# Designing a minibinder for a dipeptidase

The target is a dipeptidase from bacterium SM23_57, possibly a single domain of it.

Target sequence: MSQSRGWLPDPVGGVYWYGVDDTYVTCYFPLYCGINRIPRSFTVGSLQKFSWESAWWVFNFAANFCNLKYSYMIQDLQAVQSELEGNFLTLQPSVEKTAVELYKSDSELMTRYLTDYSVSNGEMVVERWKQLGEDLICKYNDGYVKDENGRPQGVGYPEPWLREVVKSRPDQFLIPVEEDIPESKLVD

Starting 63-residue binder: GLADMYDKAAELFLYAVKNGLSSDEFEELLEELGYGFGEEDADDFQFYFNPFFNVYKEYRASR

Predicted complex (target, then binder):
């Protein structure tokens, strides 16, 4: 999803809200058009090998794992999504105001700032999604769903399926996430 | 809130740029600002603060 604001300097006026998966399971973060690098986590990965270093695998794990107890787990995922996306939206006016002021002082410094801000946001989202994946394992791995008081309630789920997901098997092919899988440019 | 914390850090960043502060001087100002927030807010503040510090440090080192 993109925004184009003609009243802002070109490097700031264009922003691309990037997310890996479908809207309900992704986490959009802003990438400004004036940046000169992208988050490393979004440039690495292979369909043949699971990796916590790959944003695609981190998001695919969380989305796939949520299918185990969807009505419970999607709520946990979307709570994190709402927090992070809400923070990015809340900050957007302040970030852009600051970038405009930097542009007046030093356009190279402004480019460095927007690049580091955009990259840091993407890496933070990936790290938070890793933590979300771990939290989901802890909360749902023993077949219990905790109530509002933190007490376990047994709902059961197939352990073999969980082991396959954790073992880095490509269970993401059971979830329709085919679009926009990046070509690997890092394969030697 | 979060925007207020960011705006205060951004003001310090712009001040540091205009006045040619050292990276150490800028870091001290940002740390003092961070202490003004509760522990729960400090992590969010520190995250959004790091890009200012990292970029400034590289900028100063390149000069």
């Amino acid at each position: 999803m993109s925004q184009s604001r003609g009243w802002l300097p070109d490097p700031v006026g264009g922003v691309y809200w990037y997310g890996v998966d479908d809207t309900y399971v992704t986490c959009y973060f802003p990438l400004y058009c004036g940046i000169n690098r992208i988050p490393r986590s979004f440039t690495v990965g292979s369909l043949q090998k699971f990796s916590w270093e790959s944003a695609w695998w981190v998001f695919n794990f969380a989305a796939n794992f949520c299918n185990l107890k969807y009505s419970y787990m999607i709520q946990d995922l979307q709570a994190v999504q709402s927090e992070l996306e809400g923070n990015f939206l809340t900050l957007q006016p302040s970030v852009e105001k600051t970038a405009v002021e930097l542009y007046k002082s030093d356009s190279e410094l402004m480019t460095r700032y927007l690049t580091d801000y955009s990259v840091s946001n993407g890496e933070m989202v990936v790290e938070r999604w890793k933590q979300l994946g771990e939290d989901l394992i802890c909360k749902y791995n023993d077949g219990y769903v905790k109530d509002e008081n933190g007490r376990p309630q047994g709902v059961g789920y197939p352990e073999p399926w969980l082991r396959e997901v954790v073992k880095s098997r490509p269970d993401q092919f059971l979830i329709p996430v085919e679009e926009d899988i990046p070509e690997s440019k890092l394969v030697d | 809130g979060l925007a207020d914390m960011y705006d205060k850090a951004a003001e310090l960043f712009l001040y540091a740029v205009k006045n040619g502060l050292s990276s150490d001087e800028f870091e001290e100002l940002l740390e003092e600002l961070g202490y003004g927030f509760g522990e729960e807010d400090a992590d969010d503040f520190q995250f959004y603060f790091n890009p200012f510090f990292n970029v400034y440090k590289e900028y100063r080192a390149s000069r």

The site is largely helical, running from target Asn87 to Met124, with Asp106 in a loop. Below, residues numbered up to 63 are the binder's, and higher ones the target's. All structures, and all verdicts on whether binding rises, falls or holds, are computed rather than measured. Each variant is compared with the parent sequence, the best design up to that point.

## Ala10Leu, Phe52Trp, Glu58Ala

Binder Ala10 rests on target Thr98, Phe52 meets Tyr113, and Glu58 grazes Arg112. What if the first two grow and the third shrinks?

Prediction: The variant is far less likely to bind, with no reliable placement. The larger side chains may crowd the interface.

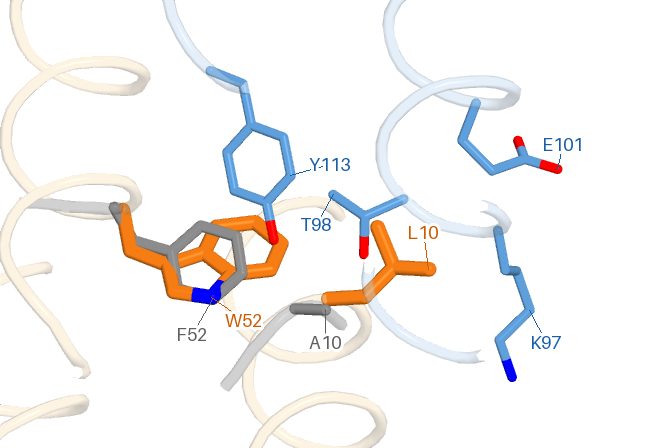
Ala10Leu and Phe52Trp (old side chains gray, new orange) beside target Thr98 and Tyr113 (blue). These views use one predicted model apiece and draw its polar contacts as dashes; a bond that most other predictions lack is treated as absent in the text.

## Leu2Met, Asn54His, Ser62Trp

Leu2 lies against target Asn87 and Leu91, Asn54 has no lasting partner, and Ser62 brushes Arg112. How do these substitutions fare?

Prediction: The modelled interface deteriorates sharply. Met2 keeps leucine's partners, His54 hydrogen-bonds to Asp116, and Trp62 leans on Arg112. However, Phe13 loses Leu109 and binder Asp44 nears the like-charged target Glu83, which may outweigh the gains.

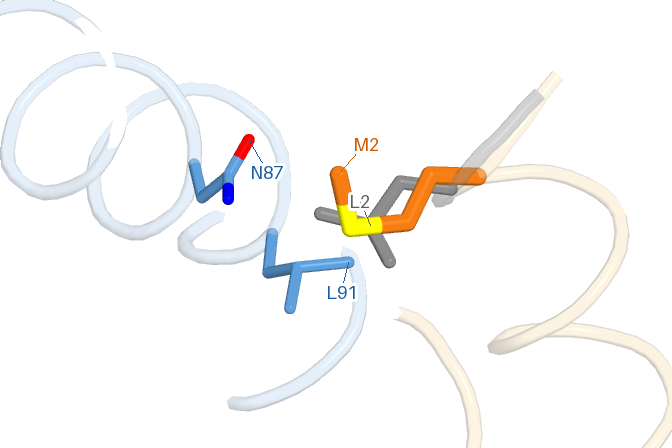
Leu2Met with target Asn87 and Leu91.

## Phe13Ile, Leu14Met, Phe52Tyr

Phe13 covers target Leu102 and Leu109, Leu14 touches Glu101 and Leu102, and Phe52 meets Tyr113. Can related side chains stand in?

Prediction: The variant badly underperforms in silico and finds no convincing pose. Shape may matter here as well as hydrophobicity.

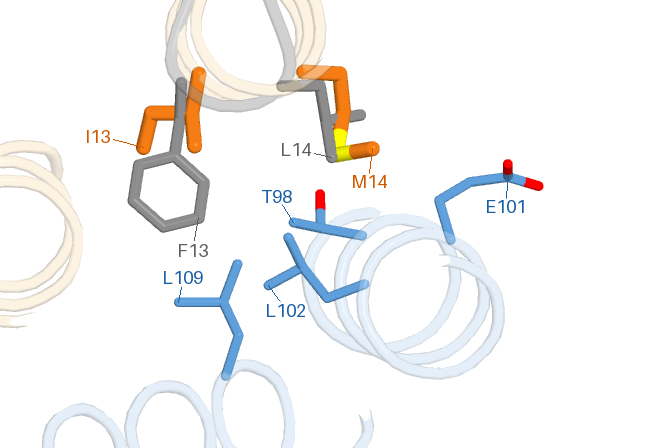
Leu14Met and Phe13Ile near target Glu101, Leu102 and Leu109.

## Leu14Gln, Phe47Leu, Glu58Arg

Leu14 contacts target Glu101 and Leu102, Phe47 lies on Ser120 and Met124, and Glu58 skims Arg112. What follows from changing all three?

Prediction: A much weaker binder is expected, and its placement is uncertain. Reduced nonpolar packing or repulsion between arginines could be responsible.

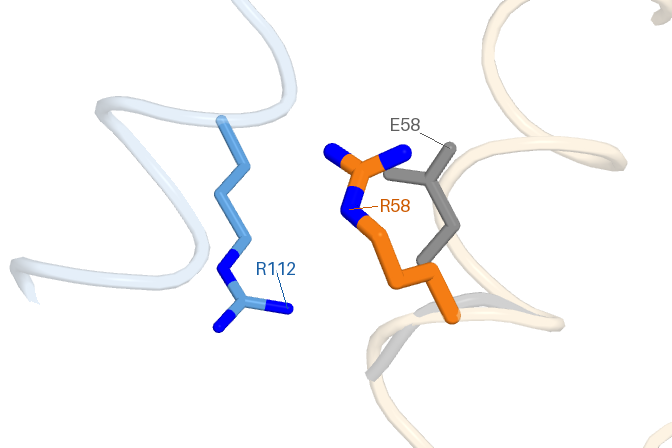
Glu58Arg, overlaid on the parent's pose, beside target Arg112.

## Phe13Val, Tyr48Trp

Phe13 spans target Leu102 and Leu109, while Tyr48 touches Leu91. What if one shrinks and the other grows?

Prediction: By the model, binding becomes far less likely. Trp48 adds Tyr117, but Val13 makes no persistent contact, suggesting that valine is too short to reach the leucines.

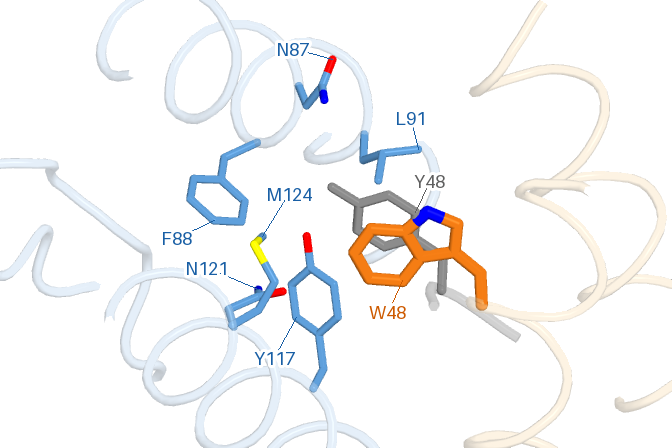
Tyr48Trp with target Leu91 and Tyr117.

## Phe47His, Phe52Asp

Phe47 sits against target Ser120 and Met124, and Phe52 against Tyr113. How do polar replacements behave?

Prediction: The modelled interface deteriorates severely, leaving no dependable pose. Hydrophobic contact is probably lost, and burying aspartate would be costly.

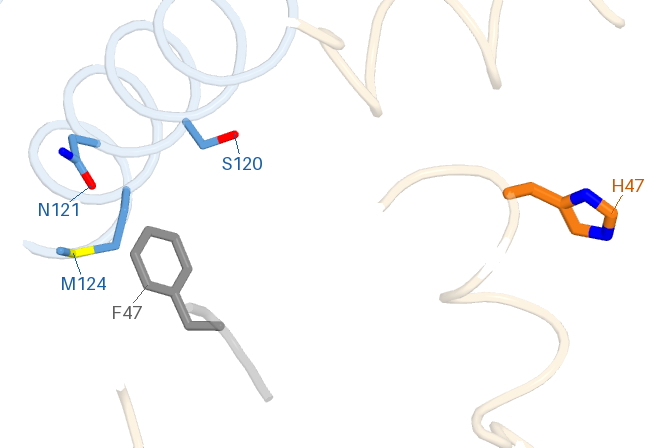
Phe47His, overlaid on the parent's pose, near target Ser120 and Met124.

## Glu39Pro, Tyr59His

Glu39, in the binder's third helix, has no regular target partner. Tyr59 hydrogen-bonds to target Asp106 and touches Leu109. What do proline and histidine bring?

Prediction: The variant outperforms in silico and becomes the parent sequence. His59 keeps those contacts, reaches Glu108 and hydrogen-bonds to Arg112, as Ser62 now does too. The compact polar ring may suit this charged patch, though Pro39 could contribute without touching the target.

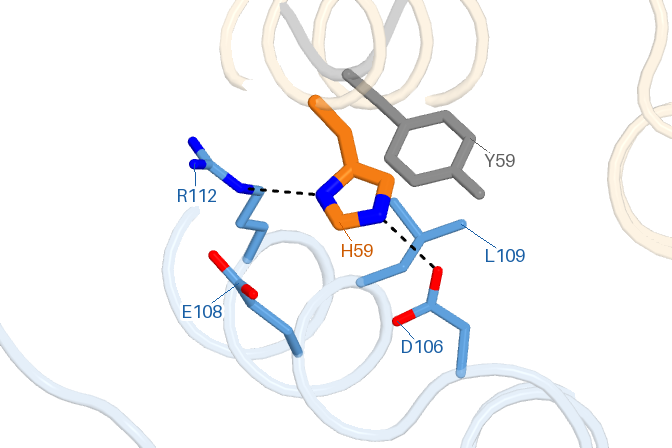
Tyr59His among target Asp106, Glu108, Leu109 and Arg112.

## Leu2Ile, Tyr6Phe, Arg60Ile

Leu2 touches target Asn87 and Leu91. Tyr6 lies on Leu91, Ser94 and Val95 and hydrogen-bonds to Tyr113, while Arg60 has no stable partner. What does this more hydrophobic set do?

Prediction: The modelled interface is about as good, and the parent stays. Ile2 adds Thr90 and Val17 gains Leu102, but Phe6 lacks the hydrogen bond and Tyr48 leaves Leu91. These shifts may cancel.

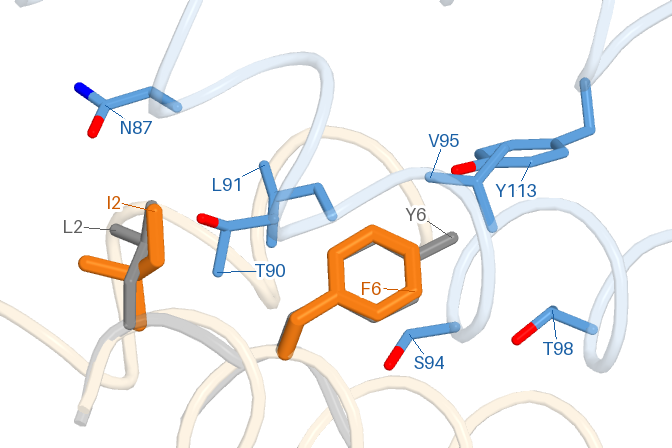
Tyr6Phe and Leu2Ile near target Thr90, Leu91 and Tyr113.

## Leu2Phe, Asp7Tyr, Leu14Asn

In the first helix, Leu2 meets target Asn87 and Leu91, Asp7 hydrogen-bonds to Ser94, and Leu14 contacts Thr98, Glu101 and Leu102. What happens when all three change?

Prediction: Binding is much less likely, and the model settles on no pose. Losing aspartate's hydrogen bond or leucine's packing could explain it.

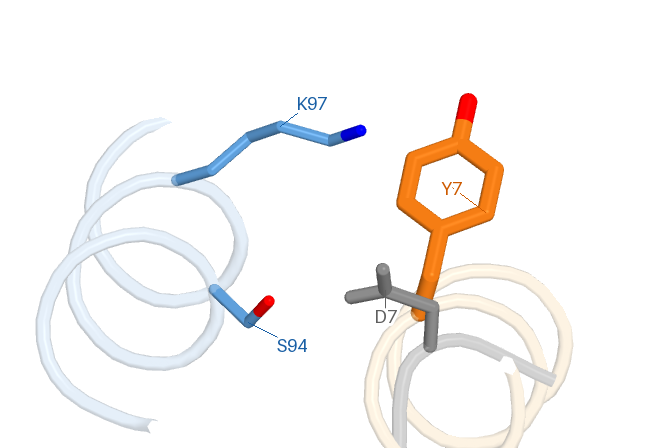
Asp7Tyr, overlaid on the parent's pose, beside target Ser94 and Lys97.

## Leu2Phe, His59Ile

Leu2 rests on target Asn87 and Leu91, and His59 hydrogen-bonds to Asp106 and Arg112. How do phenylalanine and isoleucine compare?

Prediction: The variant is expected to be a far weaker binder. Phe2 keeps leucine's partners, but Ile59 touches only Leu109. The binder shifts, parting Phe13 from Leu109, Phe52 from Thr98 and Ser62 from Arg112. Isoleucine's nonpolar side chain may suit the charged surroundings poorly.

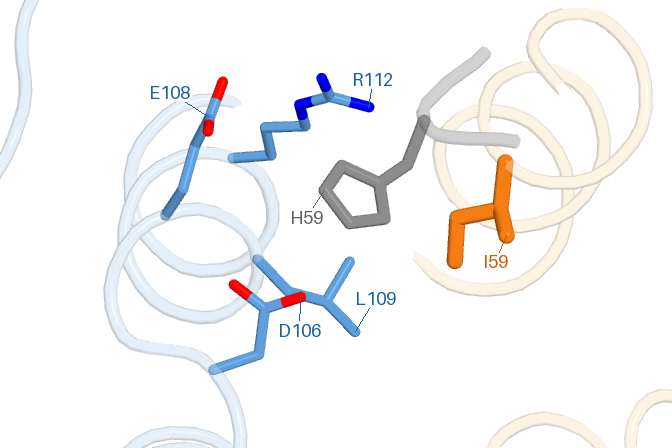
His59Ile with target Asp106, Leu109 and Arg112.

## Tyr6Phe, Gly20Asp

Tyr6 hydrogen-bonds to target Tyr113, whereas Gly20, in a loop, has no consistent contact. What is this pair's effect?

Prediction: The modelled interface deteriorates. Phe6 stays on Leu91, Ser94 and Val95 without the hydrogen bond, and Asp20 finds no partner. Since Tyr6Phe was tolerated earlier, losing the loop's flexible glycine may be the cost.

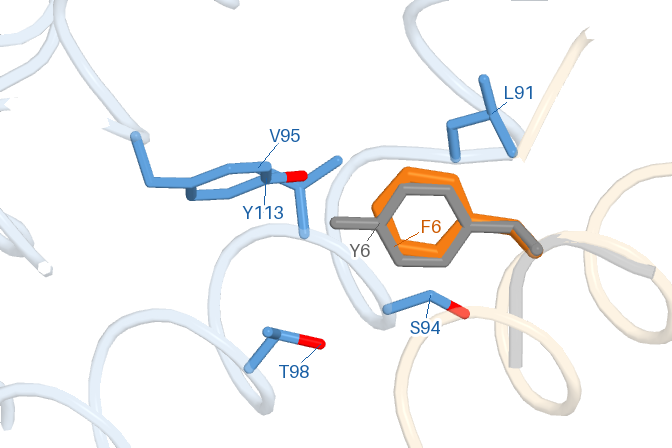
Tyr6Phe near target Leu91, Val95 and Tyr113.

## Ala10Gln, Pro51Tyr

Ala10 sits on target Thr98, and Pro51 just reaches Asp116. Is there room for larger residues?

Prediction: The variant underperforms heavily in silico, without a credible placement. As with leucine, position 10 may be too tight, although Tyr51 could also interfere.

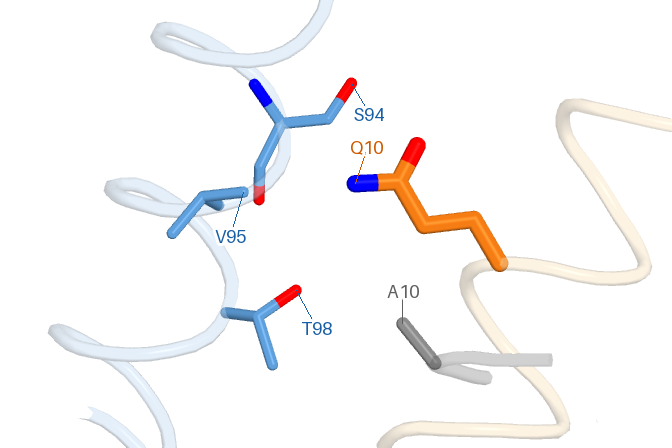
Ala10Gln, overlaid on the parent's pose, near target Val95 and Thr98.

## Val55Lys, His59Gln

Val55 nestles against target Arg112, Tyr113 and Asp116, and His59 bonds to Asp106 and Arg112. How do long polar side chains fare?

Prediction: A far weaker binder is expected, with no trustworthy pose. Lysine may disrupt valine's snug fit or repel Arg112, and glutamine may not replace the ring.

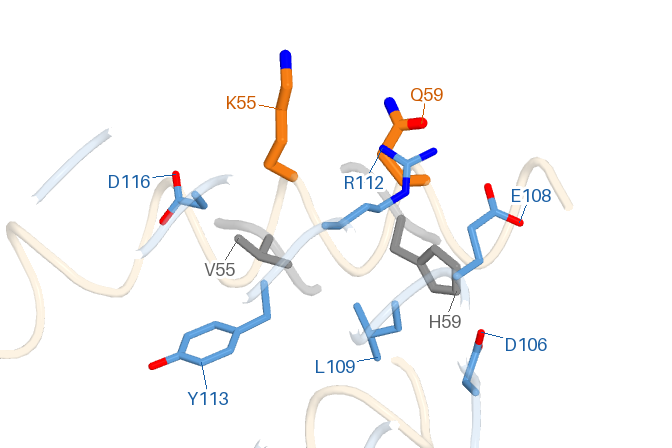
His59Gln and Val55Lys, overlaid on the parent's pose, near target Asp106, Arg112 and Asp116.

## Leu2Thr, Glu58Tyr, His59Tyr

Leu2 contacts target Asn87 and Leu91, Glu58 grazes Arg112, and His59 bridges Asp106 and Arg112. What do threonine and two tyrosines do?

Prediction: The modelled interface deteriorates greatly. Tyr58 lies on Arg112, but Thr2 loses Asn87 and Phe52 loses Thr98. Tyr59 bonds to Asp106, yet neither it nor Ser62 bonds to Arg112, again suggesting that histidine fits better.

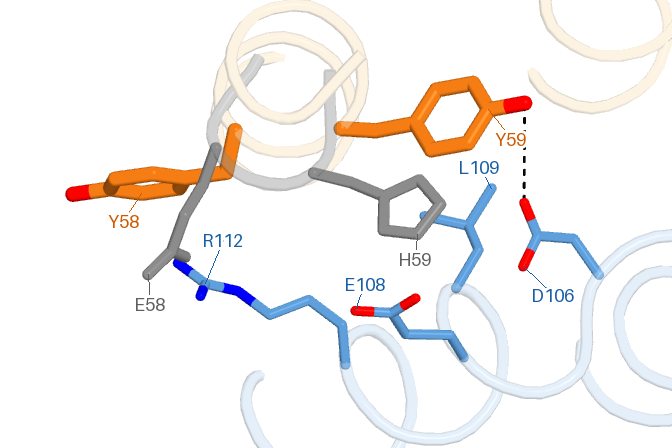
His59Tyr and Glu58Tyr with target Asp106 and Arg112.

## Tyr6Phe, Tyr48Phe, Pro51Ile

Tyr6 hydrogen-bonds to target Tyr113, both it and Tyr48 touch Leu91, and Pro51 brushes Asp116. What comes of removing two hydroxyls and a proline?

Prediction: The modelled interface improves, and this becomes the parent sequence. Phe6 now packs against Tyr113 and Tyr117, Phe48 keeps Leu91, and Ile51 reaches Tyr117 and Ser120. Broader hydrophobic contact seems to outweigh His59 leaving Asp106, Phe52 leaving Thr98 and Glu58 nearing the like-charged Asp116. No single substitution can be credited.

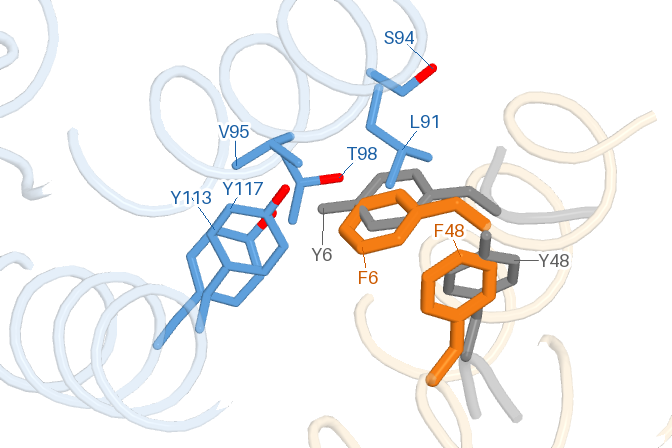
Tyr6Phe and Tyr48Phe near target Leu91, Tyr113 and Tyr117.

## Ala10Ser, Phe47Thr

Ala10 touches target Thr98, and Phe47 covers Ser120 and Met124. Can small hydroxyl-bearing residues serve?

Prediction: The variant is far less likely to bind and has no reliable pose. Threonine probably cannot cover Met124, and serine may be unwelcome in a close-packed spot.

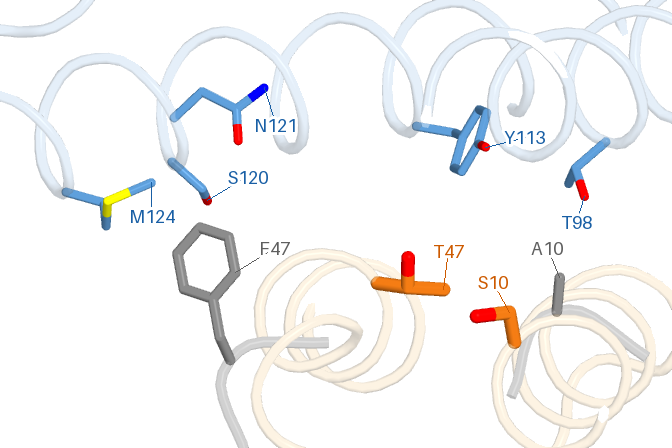
Phe47Thr and Ala10Ser, overlaid on the parent's pose, near target Thr98, Ser120 and Met124.

## What the predictions favor

The best design carries Tyr6Phe, Glu39Pro, Tyr48Phe, Pro51Ile and Tyr59His. It far outperforms the start in silico, with a confidently modelled interface.

Final sequence: GLADMFDKAAELFLYAVKNGLSSDEFEELLEELGYGFGPEDADDFQFFFNIFFNVYKEHRASR

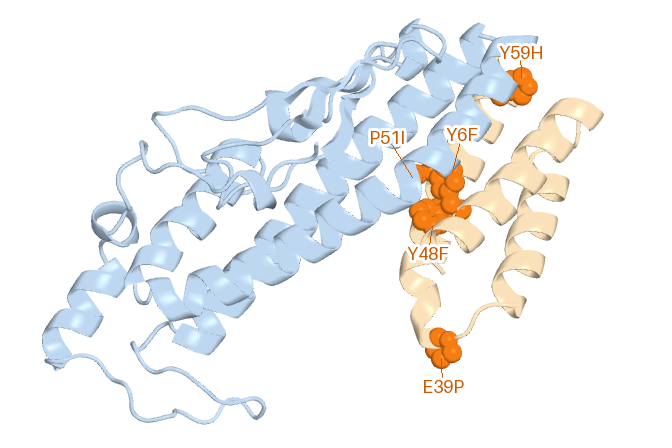
The final complex, target pale blue and binder pale orange, with side chains that differ from the start as orange spheres.

The predictions favor a hydrophobic face built from the binder's first and third helices, though substitutions came in groups and individual roles are inferred. Leu2, Phe6 and Phe48 cover target Leu91, while Phe13, Leu14 and Val17 cover Leu102 and Leu109. Aromatic Phe47 meets Met124, and Phe6, Ile51, Phe52 and Val55 pack around Tyr113 and Tyr117.

Small alanine suits position 10, against Thr98. At the edges, the model favors polar residues: Asp7 bonding to Ser94, Ser62 bonding to Arg112, and histidine at 59, beside Leu109. It disfavors variants that enlarge Ala10, replace the phenylalanines at 13, 47 or 52, or put polar side chains at 14 or 55, and extra contacts at the rim do not appear to make up for lost core packing.